Researcher: The target is a YtxH domain-containing protein from a Gemmatimonadales bacterium, or possibly one domain of it: MRSRGITFVGGVAFGAVAGWLLAQKRLVSHRRDLFSARPLRRLAALGFLAGQDGVETVRLLRDYLAWERQPVLRRRAETIVRRMEATLR

The starting binder is an antibody Fv: VH: QVQLVQSGAEVKKPGSSVKVSCKASGGTSSVYVISWVRQAPGQGLEYLGEVLFKRGVANYNKKFKGRVTITADKSTSTAYMELSSLRSEDTAVYYCARNQNTGYGDLLLMGYWGQGTMVTVSS VL: DVVMTQSPLSLPVTLGQPASISCRSSQSLLDDDGDSYLNWFQQRPGQSPRRLIYKASNRASGVPDRFSGSGSGTDFTLKISRVEAEDVGVYYCMQDFNDVITFGQGTKLEIK

How does it sit on the target?

Modeller: It has no reliably predicted position. All structures and binding outcomes here come from computation, not measurement. H: and L: mark the antibody's heavy and light chains, unprefixed residues belong to the target, and numbering runs sequentially along each chain.

Researcher: What do H:E50Y, H:L52H and L:D31M do together?

Modeller: This mutant underperforms the starting design in silico. It removes acidic side chains from CDR-H2 and CDR-L1 and adds rings to CDR-H2, but neither design has a dependable placement, so contacts cannot explain the result.

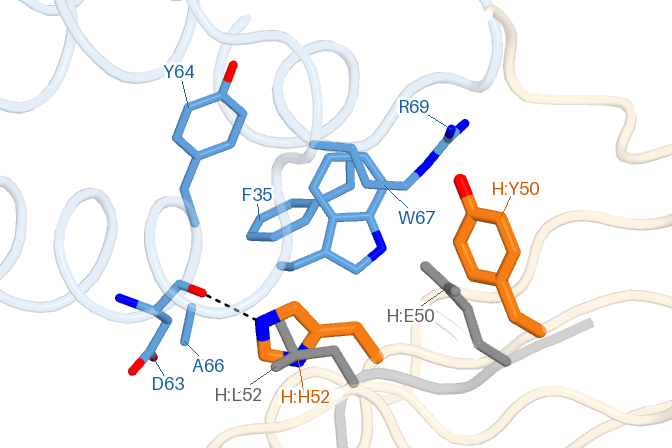
H:L52H and H:E50Y are shown near F35, D63, W67 and R69, with old side chains gray, new ones orange and target residues blue. Dashes in these pictures mark polar contacts in a single prediction; the text follows the consensus of the predictions, so the two can differ.

Researcher: And H:V57A, H:G105A and L:D33I?

Modeller: The modelled interaction gets weaker. These substitutions span CDR-H2, CDR-H3 and CDR-L1, and the placement stays too uncertain to interpret. The starting sequence remains the working design.

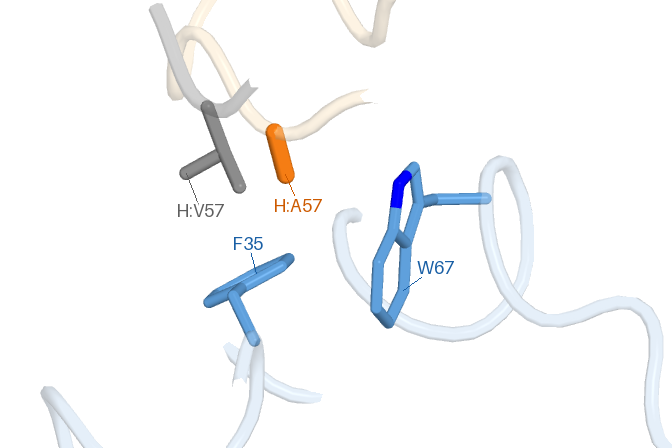
H:V57A is shown with F35 and W67.

Researcher: What about H:G105S alone?

Modeller: It is expected to be a stronger binder and becomes the working design. The antibody now has a credible pose, with this CDR-H3 serine grazing R74 and E78 on a target helix. Serine restricts the backbone more than glycine and adds a hydroxyl suited to charged neighbours; either could help.

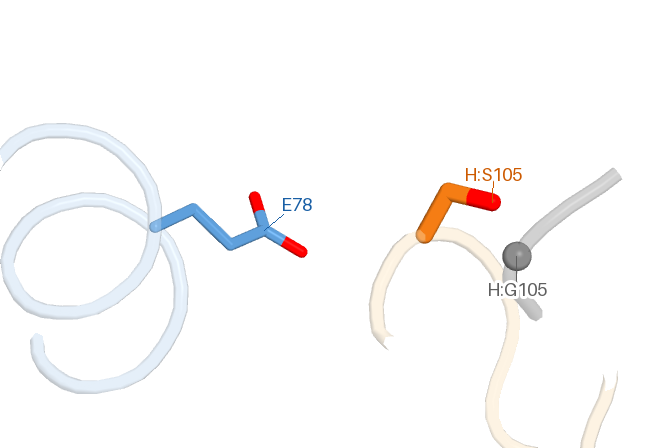
H:G105S is shown beside E78.

Researcher: What happens with H:V31A, H:V57I and L:V100L?

Modeller: The mutant outperforms the working design in silico, and all three substitutions carry forward. In CDR-H1, alanine rests against D63, where valine only brushes D63 and A66. H:I57 keeps the contact with F35 but loses W67 in this model, while L:L100, like the valine, skims R69. No substitution can be credited individually.

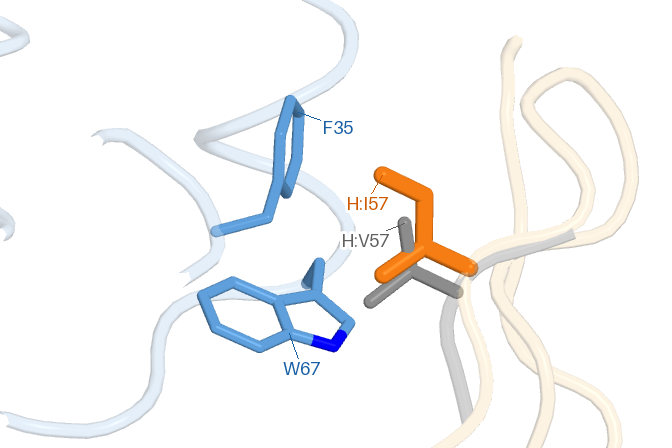
H:V57I appears with F35 and W67.

Researcher: How about tryptophans, as in H:S105W, L:L100W and L:I101W?

Modeller: This is expected to be a weaker binder, so it is set aside. H:W105 spreads across L65, E78, V81 and R82. In CDR-L3, however, L:W100 finds no lasting contact, and although L:W101 still leans on R69, the backbone hydrogen bond between L:D99 and R69 disappears. The bulk may disturb that loop.

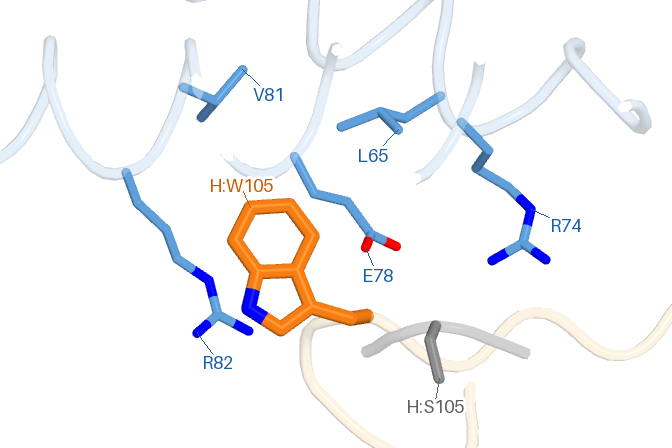
H:S105W is drawn among L65, R74, E78, V81 and R82.

Researcher: What does H:L52F do by itself?

Modeller: The modelled interaction gets weaker, and leucine stays. Phenylalanine keeps this CDR-H2 position's contacts with F35 and W67 and adds D63 and A66. But H:A31 leaves D63, and H:R55 shifts from L60 to F35. Accommodating the ring may cost more than it gains here.

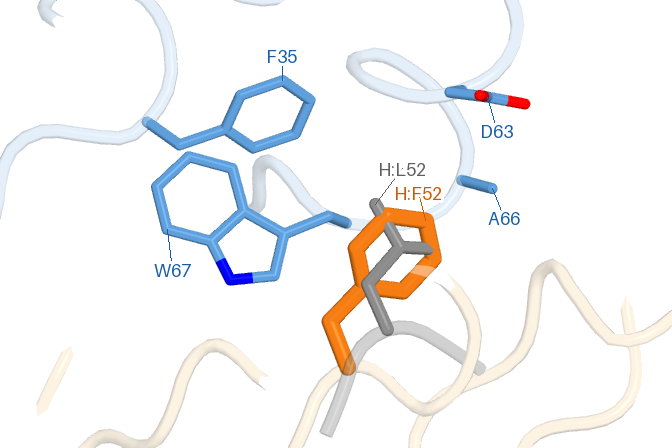
H:L52F is shown with F35, D63, A66 and W67.

Researcher: And H:G103P, H:S105D and L:Y37D?

Modeller: The mutant underperforms badly in silico and no longer has a reliable pose. In the working design, L:Y37 lies against P71, H:S105 is near E78, and H:G103 has no stable contact. Losing the ring, placing an acid near E78 and constraining CDR-H3 with proline are all plausible causes.

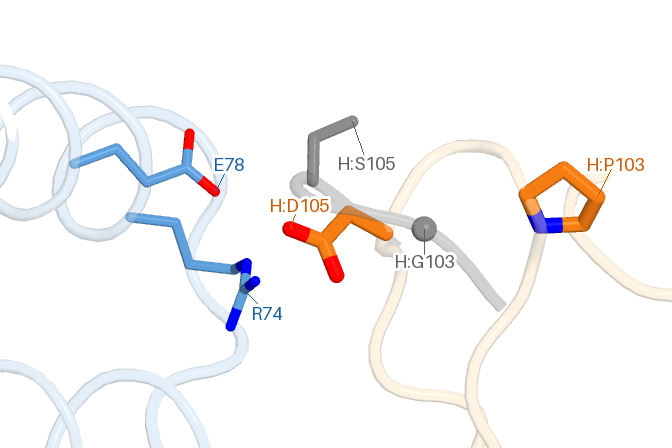
H:S105D and H:G103P are overlaid on the working design's pose, with R74 and E78.

Researcher: What about H:V33I, H:R55I and H:S105Y?

Modeller: A much weaker binder is expected, again without a trustworthy placement. In the working design, which stands, H:V33 contacts W67, while H:R55 lies along L60 and forms a salt bridge with D63. Isoleucine cannot supply that charge pair, though the other substitutions may also matter.

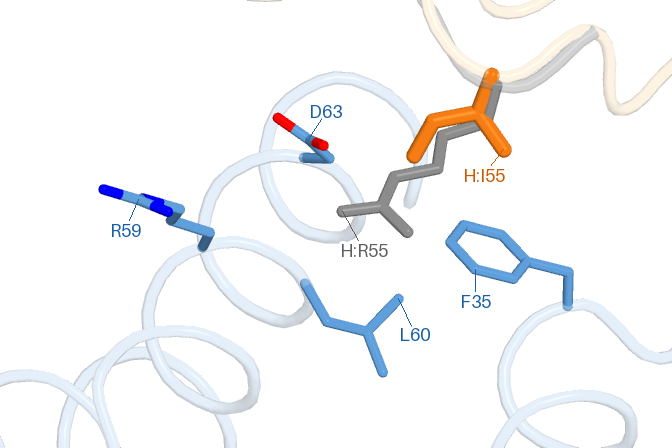
H:R55I is overlaid on the working design's pose, with F35, R59, L60 and D63.

Researcher: Suppose H:L52F comes with H:F53V and H:N101I?

Modeller: The modelled interaction gets much stronger, and this becomes the working design. H:F52 adds D63 to leucine's contacts with F35 and W67. Position H:53 has no persistent contact before or after, and H:I101 newly brushes L65 and A66. Elsewhere, H:Y104 gains a backbone hydrogen bond with R62 and H:S105 a hydrogen bond to E78, while H:R55 gives up L60 and its D63 salt bridge for F35. Since H:L52F alone underperforms, its companions may help the loops settle around the ring.

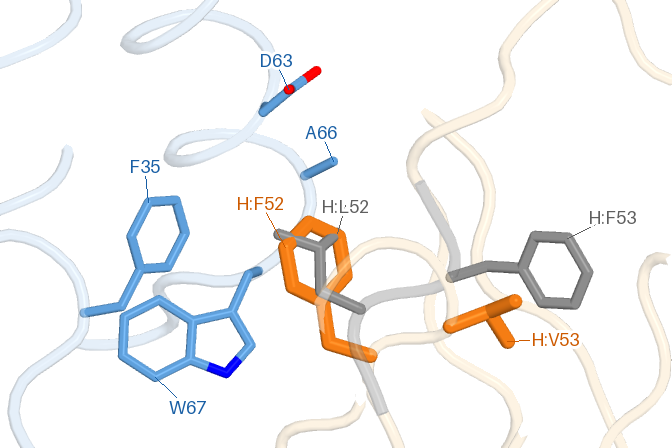
H:L52F and H:F53V appear with F35, D63, A66 and W67.

Researcher: How does H:D106E fare?

Modeller: Predicted binding is essentially unchanged, so aspartate stays. It only grazes R74, and the longer glutamate holds no regular contact, suggesting that this touch contributes little.

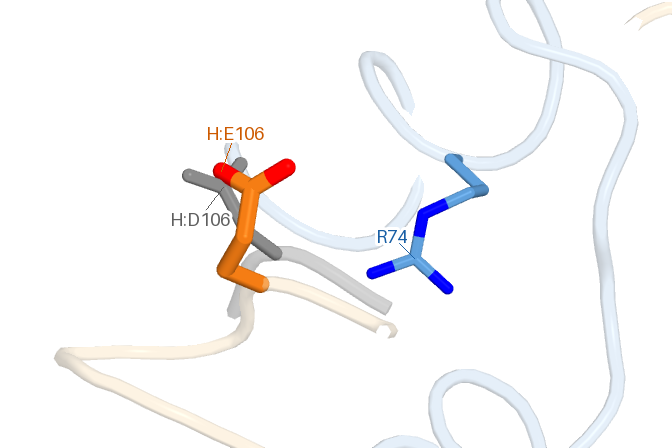
H:D106E is shown with R74.

Researcher: And H:R55G?

Modeller: It is expected to be a far weaker binder and is dropped. Glycine loses arginine's packing against F35. The H:Y104 backbone bond with R62 and the H:S105 bond to E78 also vanish, so this CDR-H2 side chain may steady the wider interface.

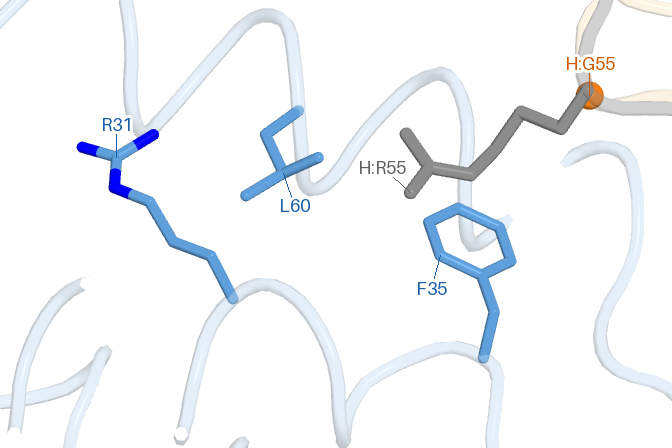
H:R55G is drawn with R31, F35 and L60.

Researcher: What comes of H:Y104D, H:S105Y and H:L107G?

Modeller: The modelled interaction gets much weaker, so none is kept. H:D104 forms a salt bridge with R82 but surrenders tyrosine's hydrogen bonds to R62 and E85. H:Y105 takes over those partners while losing serine's bond to E78, and H:G107 loses leucine's contact with A66. New salt bridges, here and elsewhere, apparently do not compensate.

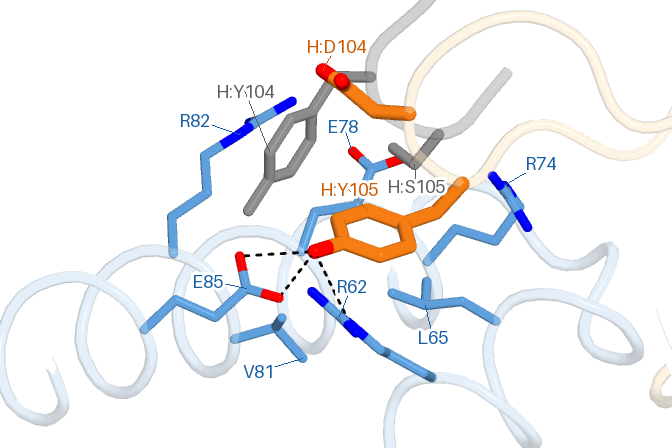
H:S105Y and H:Y104D are shown among R62, R74, E78, R82 and E85.

Researcher: What about H:F52I?

Modeller: That underperforms by a wide margin in silico, so phenylalanine stays. Isoleucine reaches F35 and W67 but not D63. H:I57 loses the W67 contact it has in the working design, H:R55 leaves F35, and H:Y104 loses its backbone bond with R62. With these neighbours, a flat ring seems to fit better than a branched chain.

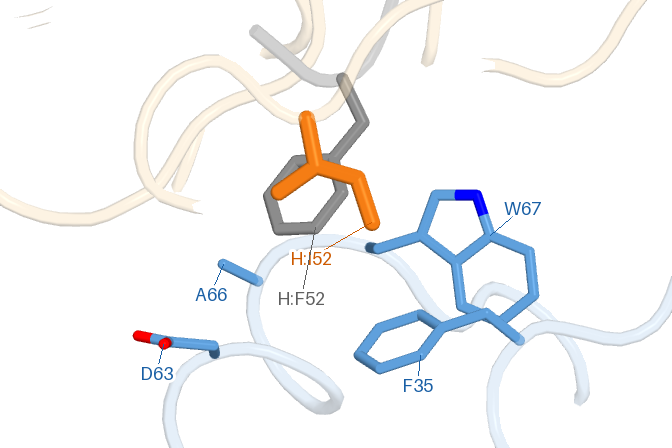
H:F52I appears with F35, D63, A66 and W67.

Researcher: And H:F52M, H:S105I and L:D96I?

Modeller: A much weaker binder is expected, and the working design stands. Methionine keeps D63 and W67 but loses F35. H:I105 retains the backbone bond with R74 but has no hydroxyl for E78, and H:Y104 stops hydrogen bonding to R62. Position L:96 just skims R69 either way, so the heavy-chain losses seem the likelier cause.

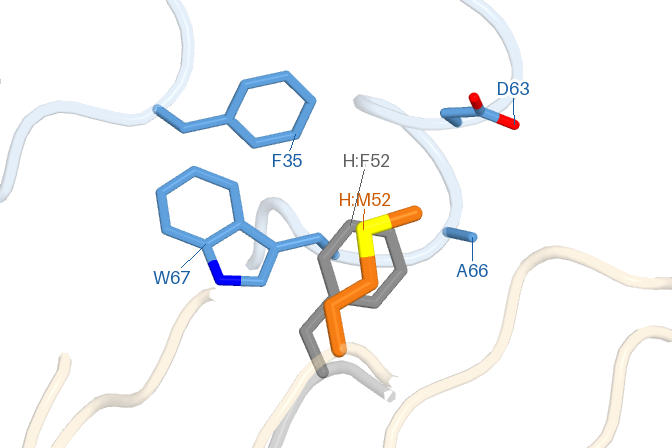
H:F52M is drawn with F35, D63, A66 and W67.

Researcher: How do H:I57V, H:S105R and H:D106Y fare?

Modeller: The modelled interaction gets far weaker, and they are discarded. H:R105 loses serine's bonds with R74 and E78 and brings a positive charge close to R82, probably causing repulsion. H:V57 still meets F35 and W67, and H:Y106 still grazes R74. That points toward the arginine without isolating it.

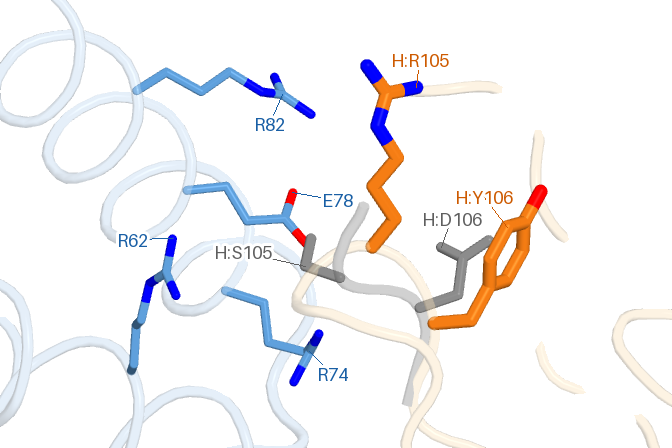
H:S105R and H:D106Y are shown with R62, R74, E78 and R82.

Researcher: What does L:I101V do?

Modeller: It performs about the same in silico, so isoleucine stays. The shorter valine makes only a glancing contact with R69. L:N98 gains a backbone hydrogen bond with R69 and L:D99 bonds to Q70, while H:I57 loses W67 and H:Y104 its bonds to R62. These changes may cancel.

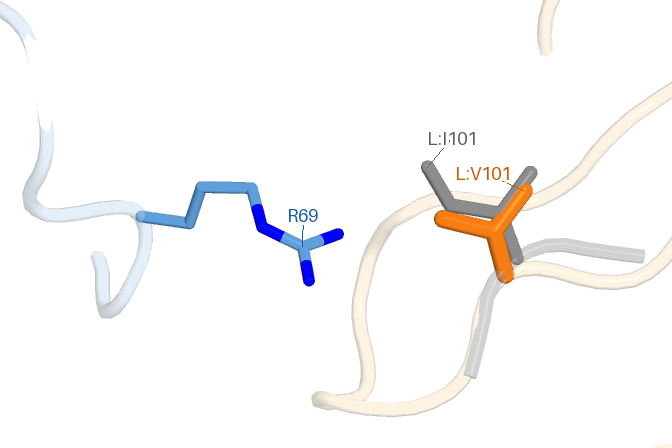
L:I101V is shown beside R69.

Researcher: Which design comes out best overall?

Modeller: The one carrying H:V31A, H:L52F, H:F53V, H:V57I, H:N101I, H:G105S and L:V100L. It has a confidently predicted interface and is expected to be a much stronger binder than the start. Its sequence is: VH: QVQLVQSGAEVKKPGSSVKVSCKASGGTSSAYVISWVRQAPGQGLEYLGEVFVKRGIANYNKKFKGRVTITADKSTSTAYMELSSLRSEDTAVYYCARNQITGYSDLLLMGYWGQGTMVTVSS VL: DVVMTQSPLSLPVTLGQPASISCRSSQSLLDDDGDSYLNWFQQRPGQSPRRLIYKASNRASGVPDRFSGSGSGTDFTLKISRVEAEDVGVYYCMQDFNDLITFGQGTKLEIK

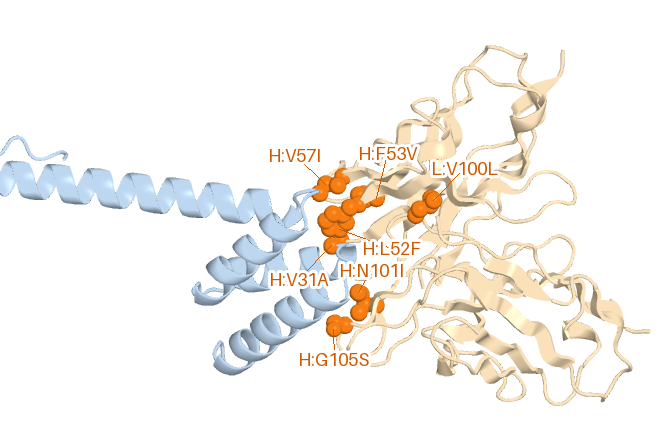
The whole final complex is shown with the target pale blue, the binder pale orange and side chains that differ from the start as orange spheres.

Researcher: So what does this target want from a binder?

Modeller: The predictions favor hydrophobic cover for F35 and W67, supplied by H:V33, H:F52 and H:I57, with the long H:R55 side chain against F35. The ring at H:52 is favored only in the design that also carries H:V53 and H:I101. On the charged helical surface, they favor tyrosine at H:104, bonding to R62 and E85, and a small hydroxyl at H:105 for E78, with H:L107 against A66.

Around these, the model pairs H:E50 with R69, H:K54 with D63 and L:D33 with R75, and rests L:Y37 on P71, though none is tested alone. Conservative substitutions at H:106 and L:101 appear tolerated.

The predictions disfavor glycine at H:55 and isoleucine in place of H:F52. Every mutant with a bulky or charged residue at H:105 also underperforms, although always alongside other substitutions. Extra contacts at one position appear to help little when they come with losses in neighbouring loops.